Designing a minibinder against a RidA family protein

The surface covered by this binder lay mostly on helices of a RidA family protein from Tremellomycetes. It combined a hydrophobic patch with charged side chains and bordering loops. The binder, 82 residues long, met it with strands and loops of its own.

Target sequence: MLFNFGLLATLAALASASPLSSTSSSLAERNSDITRLGSVGKTLSGGTSFGNLVFVSGQVPVVNNTVVPGGIKNETAVCIEKVAAVLKEAGTDWSRVLKVTVLMQDINDFANMNEVYNAMIPDPKPARSAFEVGNLPVAGISVEIEAIAAL

Starting binder sequence: GELFKKGEQKIKTPKSIEEFEKAVEEAKKQGFKIRFFDPDPDKLVVLFQDPGGIIRVIFFIPPEDIEEYRKKYSDYERYGAQ

Structure prediction before any mutation:
């Protein structure tokens, strides 16, 4: 616990500092060891980090509020680049990624998604789950990619 | 297959840096952005993005050639780690 040494602890003595300030913390102070990455919106942050771990929110293939054209292959490439941008902001990179989750609108895209994934992601590959979901949260996208990385 | 045929994305390894240079020059004539993606120090990927924002070609640079490409194209914008 750091005392506020503007001599505030004796201010009550009219020549020096007040008593110790309250040690109660605000929510912001309590969470000061959590770093927010990317955009920090109403519903989620682009990513967070704590200790040596980085959590990258699912990246969707949307640029300038528009779903990128080109289907699963272009969408996968864009998601991988956007994950890399959050990782770079955290001070890490794809070689430090521990786990990837790939959410697909259609499992029949699996081979085409993998072709791009394998080309862009460094070896050795991180742990991964890749599966089809009922729906993705943005209309018209085919894929969403999230990651957990080490610093 | 043509480099820009039907909006299909192609994944290629250049046979030589000279072949890659020719692809770069042709892509620039068509208004492409050439984006170097370094996901880590030991991997180099180059993305050819058309004016509409579609990545049409992904070049995977052979590991043994990476330093030659990095030196030759050191002035290009980089993404990911170096």
């Amino acid at each position: 616990m750091l005392f506020n040494f503007g001599l505030l602890a004796t201010l009550a003595a009219l020549a020096s500092a007040s008593p110790l300030s309250s040690t109660s913390s605000s929510l912001a102070e309590r969470n000061s060891d959590i770093t927010r990455l990317g955009s920090v919106g109403k519903t989620l942050s682009g990513g967070t980090s704590f200790g040596n771990l980085v959590f990258v929110s699912g990246q969707v293939p949307v640029v300038n509020n528009t779903v990128v054209p080109g289907g699963i292959k272009n969408e996968t490439a864009v998601c991988i680049e956007k994950v890399a941008a959050v990782l770079k902001e955290a001070g890490t990179d794809w070689s430090r990624v521990l786990k990837v989750t790939v959410l697909m609108q259609d499992i029949n895209d699996f081979a085409n998604m993998n072709e791009v994934y394998n080309a862009m992601i460094p070896d050795p590959k991180p742990a991964r789950s890749a599966f089809e979901v009922g729906n993705l949260p943005v209309a018209g996208i085919s894929v969403e990619i999230e990651a957990i990385a080490a610093l | 297959g043509e480099l820009f045929k039907k909006g299909e994305q192609k994944i290629k390894t250049p046979k030589s840096i000279e072949e890659f240079e020719k692809a770069v020059e042709e892509a620039k004539k068509q208004g492409f952005k050439i984006r170097f993606f370094d996901p880590d120090p030991d991997k180099l990927v180059v993305l050819f993005q058309d004016p509409g924002g579609i990545i049409r070609v992904i070049f995977f640079i052979p590991p043994e050639d990476i330093e030659e490409y990095r030196k030759k194209y050191s002035d290009y914008e980089r993404y990911g780690a170096q």

No binding was measured here, and every structure and outcome was computed. Each step applied one or two replacements to the best design so far and was judged against it.

Step 1. In the K43F and L47F variant, the binder's predicted hold on the target was weaker. Binder Lys43 had hydrogen-bonded to the backbone of target Asn118, Ala119 and Ile121, while binder Leu47 had rested against target Glu81 and Met120. Phenylalanine cannot supply those bonds, but the variant could not be placed reliably, and neither replacement could be blamed alone.

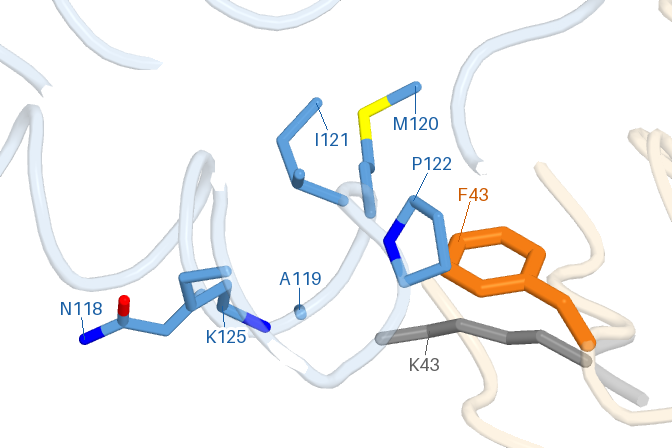
K43F overlaid on the earlier pose near target Asn118, Ala119 and Ile121, with the old side chain gray, the new one orange and target residues blue. Throughout, dashed lines are the polar contacts of just the one model drawn; only those that persist from model to model count as bonds in the text.

Step 2. Introduced into the binder, Q9R compromised the predicted affinity. Gln9, in a binder loop, had leaned on target Lys73. Arginine may have brought like charges together, although no dependable model of the complex emerged to show this.

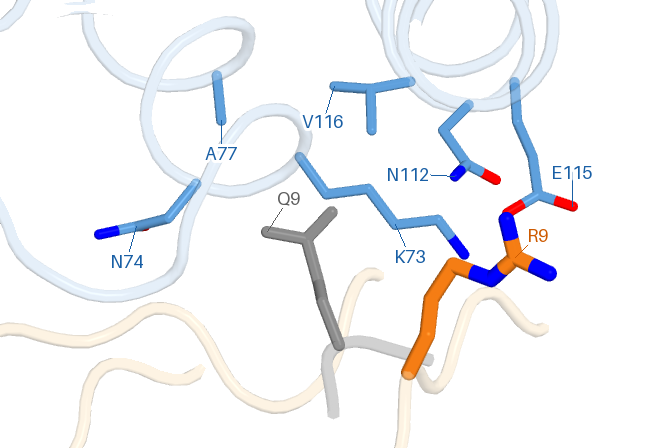
Q9R overlaid on the earlier pose near target Lys73, Asn74 and Glu115.

Step 3. Engineered in together, I11N and I58K loosened the modelled binding. Both isoleucines sat on binder strands, Ile11 against target Glu115, Val116 and Ala119, and Ile58 against target Met120. Polar side chains probably suited this largely nonpolar patch poorly, but the variant's placement was uncertain.

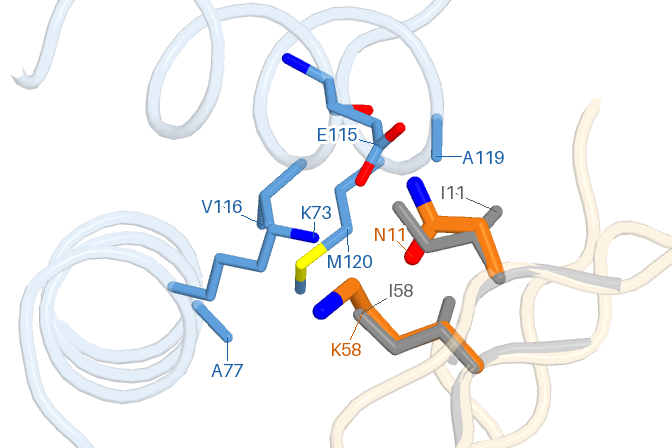
I11N and I58K overlaid on the earlier pose near target Val116, Ala119 and Met120.

Step 4. P39A destabilized the predicted complex. Binder Pro39 had nestled against target Trp94 and Pro122, making a backbone-to-backbone hydrogen bond with the tryptophan. Proline's rigidity may have held its loop in position for that bond; with alanine, the binder found no convincing orientation.

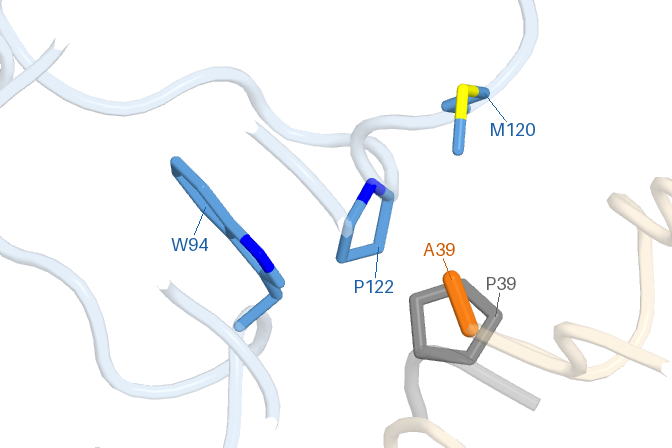
P39A beside target Trp94, Met120 and Pro122.

Step 5. D40R left the design a weaker binder in the prediction. Asp40, in the same binder loop, had touched target Ser95 and Pro122. Arginine was perhaps too long for this spot, though its contacts could not be established. The starting design remained the best so far.

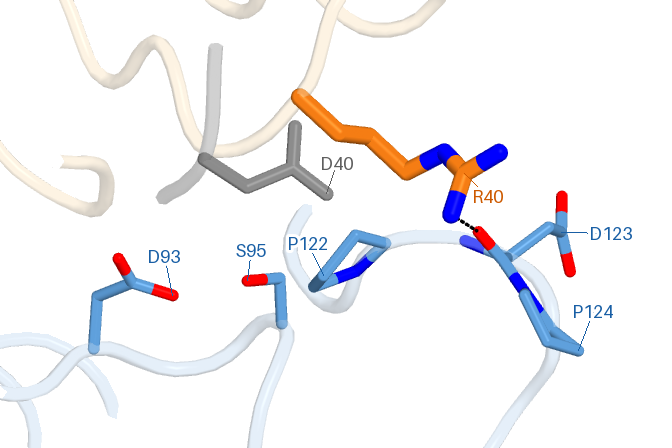
D40R beside target Asp93, Ser95 and Pro122.

Step 6. With D40S and G52E swapped in, the design ended up a far stronger predicted binder, and both replacements were carried forward. Binder Ser40 kept the contacts with target Ser95 and Pro122, while Glu52, in another binder loop, only grazed target Pro69, as glycine had. These contacts did not explain the large gain or show which replacement produced it.

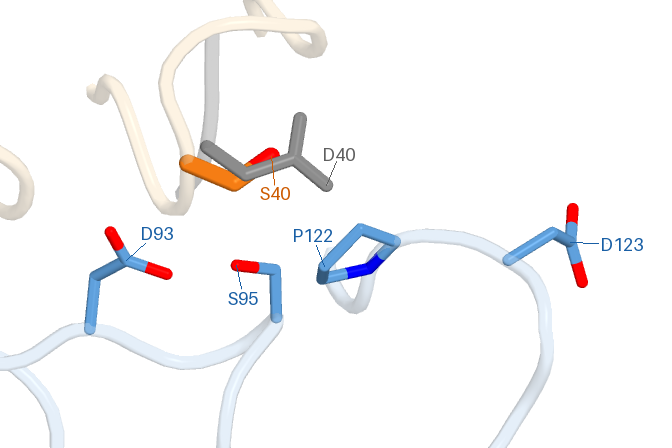
D40S beside target Asp93, Ser95 and Pro122.

Step 7. In the K43Q variant, the computed hold on the target was weaker. Binder Lys43 had reached from its strand to the backbone of target Ala119 and Ile121, and had lain along target Met120, Ile121 and Pro122. Glutamine retained only the Pro122 contact. Lysine's reach and hydrogen bonds apparently outweighed any repulsion from nearby target Lys125.

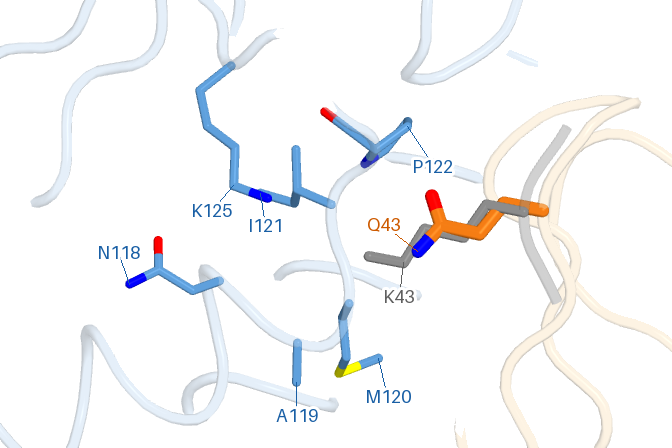
K43Q beside target Ala119, Ile121, Pro122 and Lys125.

Step 8. Introducing E52L roughly conserved the predicted affinity, and the binder kept Glu52. Either side chain merely brushed target Pro69, although binder Ile55 lost a packing contact with target Asn74 in the variant. The glutamate's charge therefore seemed unimportant to the gain in step 6.

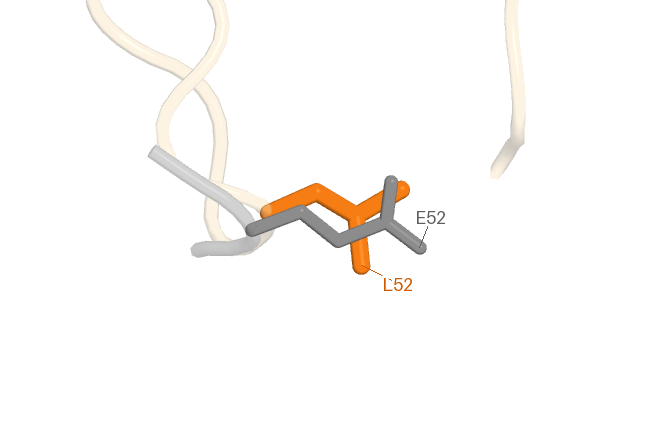
E52L, with no target residue close enough to be drawn.

Step 9. Engineered into the best design so far, F37N loosened predicted binding. On a binder strand, Phe37 had covered target Ile80, Glu81, Ala84 and Met120. Asparagine reached only Glu81, to which it hydrogen-bonded, and binder Pro39 lost contact with target Pro122. The new polar bond was apparently a poor trade for the ring's broad hydrophobic coverage.

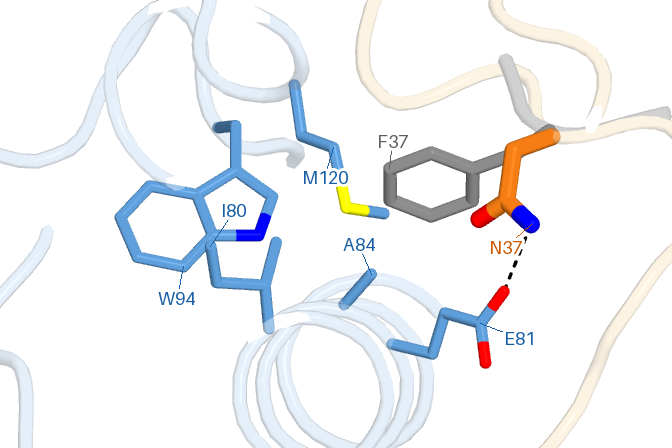
F37N beside target Ile80, Glu81, Ala84 and Met120.

Step 10. G80Q left the modelled complex about as stable as before and was not kept. Gly80, in a loop near the binder's end, had skimmed target Ala84 and Lys88, whereas glutamine made no lasting contact. Binder Tyr79 gained contacts with target Glu81 and Lys82, without evident benefit.

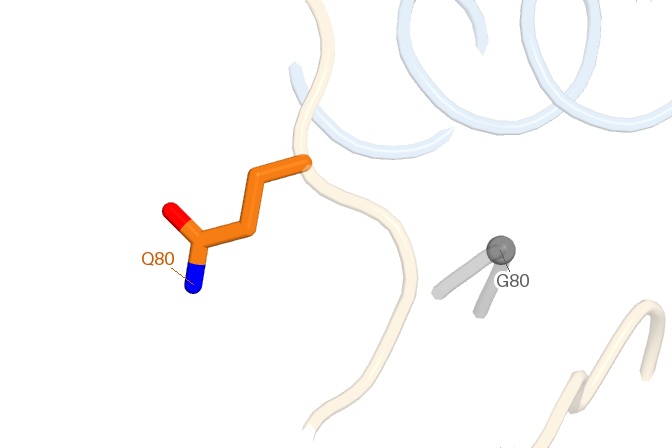
G80Q, with the old binder overlaid on the new pose and no target residue near enough to draw.

Step 11. G53A left the design a roughly equal predicted binder, so glycine stayed. This binder loop position hydrogen-bonded to target Asn74 through its backbone, which alanine did too. The added methyl group touched target Pro69 but seemed to contribute little.

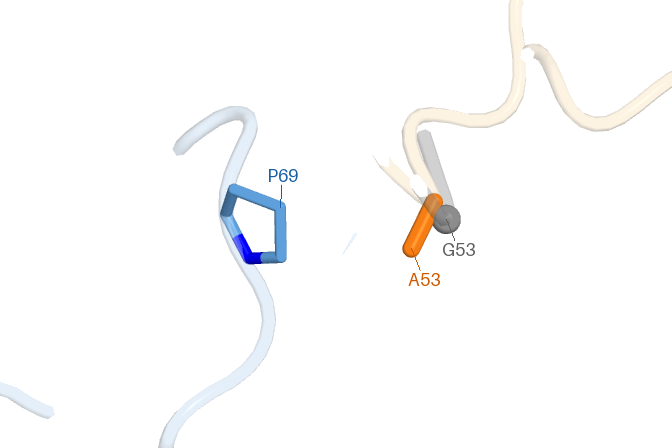
G53A beside target Pro69.

Step 12. With I58Y swapped in, the design became a stronger predicted binder and the best so far. Binder Ile58 had by now rested on target Val116. Tyrosine spanned target Ala77, Val116 and Met120 and hydrogen-bonded to the backbone of target Lys73. Binder Gln9 also gained hydrogen bonds with target Gly70, Lys73 and Asn74. Binder Val45 and Leu47 lost contact with target Met120, and Leu47 with target Glu81, but a large ring with a polar tip apparently more than compensated.

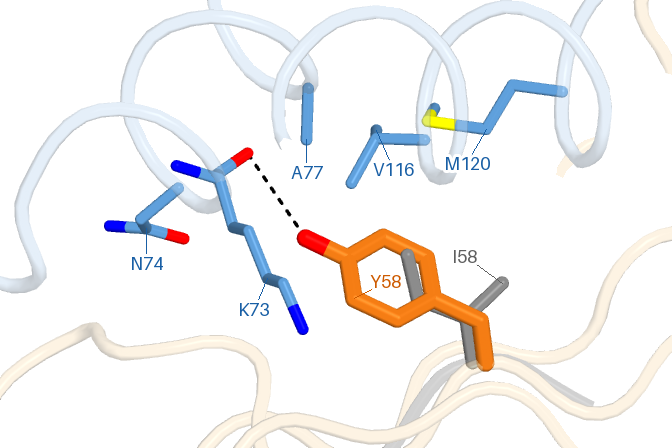
I58Y beside target Lys73, Ala77, Val116 and Met120.

Step 13. In the K43G and Y58F variant, the predicted hold was far weaker, and no trustworthy pose emerged. The binder lost both the lysine side chain that had bonded to the backbone of target Ala119 and Ile121 and the hydroxyl that had bonded to that of target Lys73. Removing both anchors plausibly explained the drop, though their shares could not be separated.

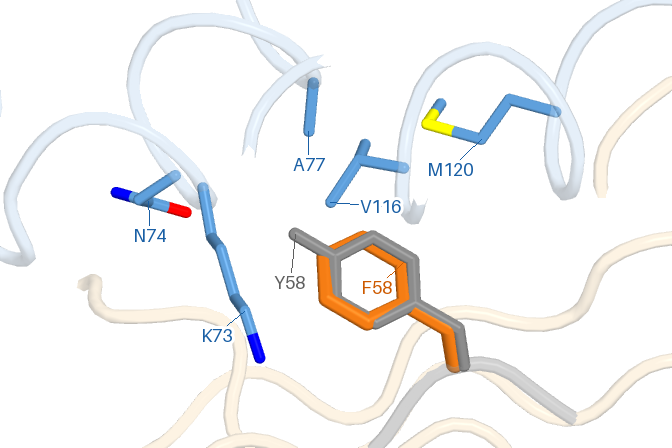
Y58F overlaid on the earlier pose near target Lys73, Ala77 and Met120.

Step 14. Introduced together, Q9Y and R35E severely compromised the computed affinity. Binder Tyr9 still touched target Lys73 and bonded to Gly70, but lost the hydrogen bonds to Lys73 and Asn74. On a binder strand, the salt bridge from Arg35 to target Glu81 gave way to neighbouring negative charges. Binder Tyr58 and Tyr79 also lost hydrogen bonds, and binder Phe60 took over from Ile11 against target Ala119. Repulsion and lost bonds may both have contributed.

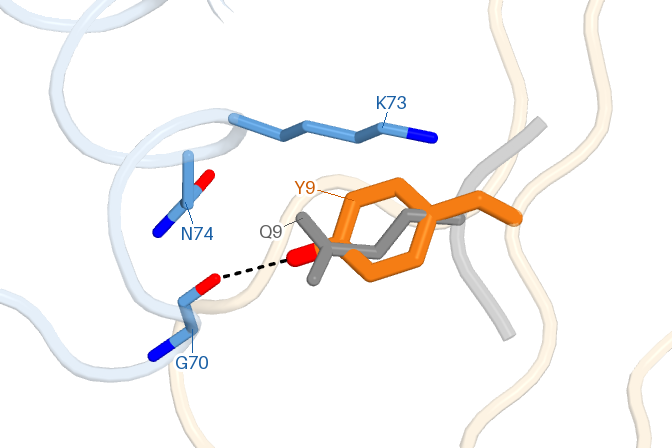
Q9Y beside target Gly70, Lys73 and Asn74.

Step 15. Engineered into the best design so far, Y58E loosened modelled binding. Glutamate touched target Met120 but gave up the contacts with Ala77 and Val116 and the bond to Lys73. Binder Gln9 also lost its bonds to target Lys73 and Asn74. A charged, smaller side chain was probably a poor cover for this nonpolar surface.

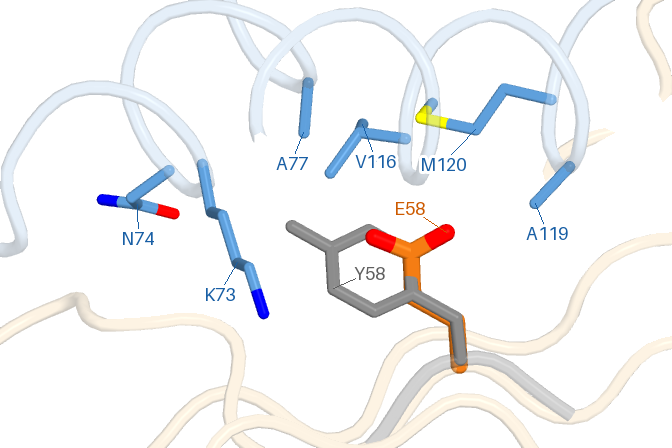
Y58E beside target Lys73, Ala77, Val116 and Met120.

Step 16. F37I with P39V greatly destabilized the predicted complex. Neither new side chain held a steady contact, so the binder lost the ring's coverage around target Ile80 and Ala84 and the backbone bond to target Trp94. The binder shifted, bringing its Phe36 and Leu47 onto target Met120 and its Val45 onto target Ala119, while its Gln9 lost its hydrogen bonds. Shape seemed to matter here, since both replacements were still hydrophobic.

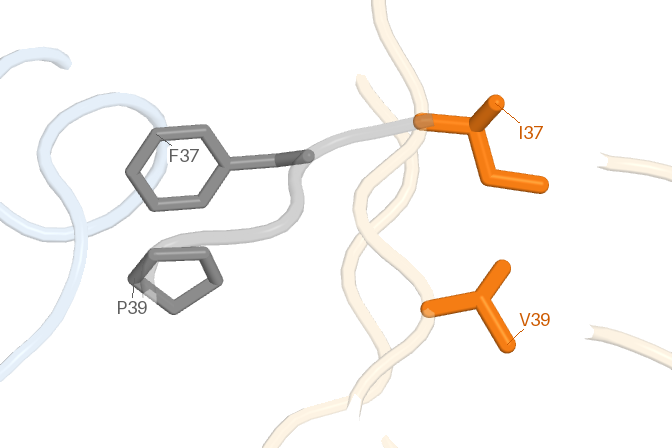
F37I and P39V, with the old binder overlaid on the new pose and no target residue near enough to draw.

Step 17. F60V left the design a stronger predicted binder and was kept. On the same binder strand as Tyr58, Phe60 had scarcely met target Ala119, whereas valine settled against it. The compact side chain, well suited to strands, may have fitted more closely, even though binder Lys43 lost its bond to target Ile121.

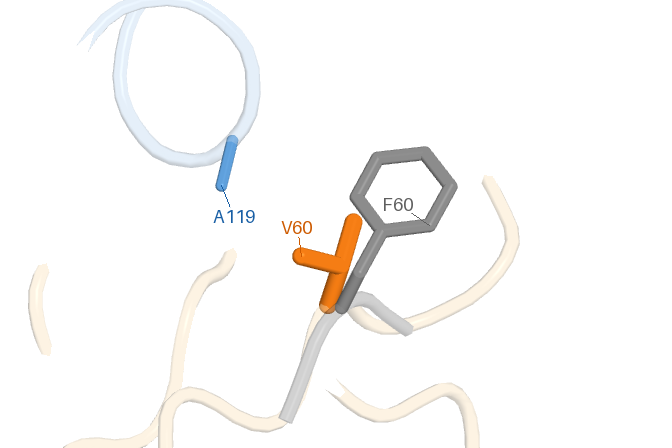
F60V beside target Ala119.

The best design overall carried D40S, G52E, I58Y and F60V. It was predicted to bind far better than the start, with a confidently modelled interface.

Final binder sequence: GELFKKGEQKIKTPKSIEEFEKAVEEAKKQGFKIRFFDPSPDKLVVLFQDPEGIIRVYFVIPPEDIEEYRKKYSDYERYGAQ

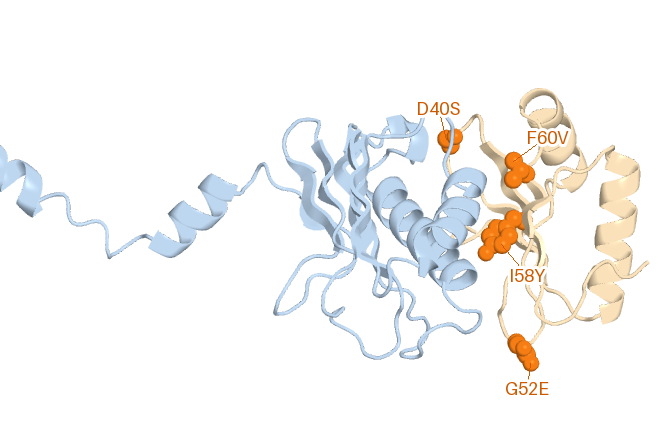
The whole final complex, with the target pale blue, the binder pale orange and the side chains that differ from the start as orange spheres.

The predictions favored a binder that covered the hydrophobic patch around target Met120 with aromatic rings, Phe37 and Tyr58, and met target Ala119 with smaller nonpolar side chains, Ile11 and Val60. Around this core they favored hydrogen bonds to the target's backbone from binder Gln9, Lys43, the Tyr58 hydroxyl and the main chain of Pro39. Binder Arg35 paired with target Glu81, and a small serine was retained at binder position 40, though neither was tested alone.

Binder positions 52, 53 and 80 tolerated the replacements tried. The predictions argued against trading the core rings for small polar or charged groups, shortening Lys43, replacing Pro39, putting arginine at binder position 9 or 40 and, less certainly, facing target Glu81 with another negative charge.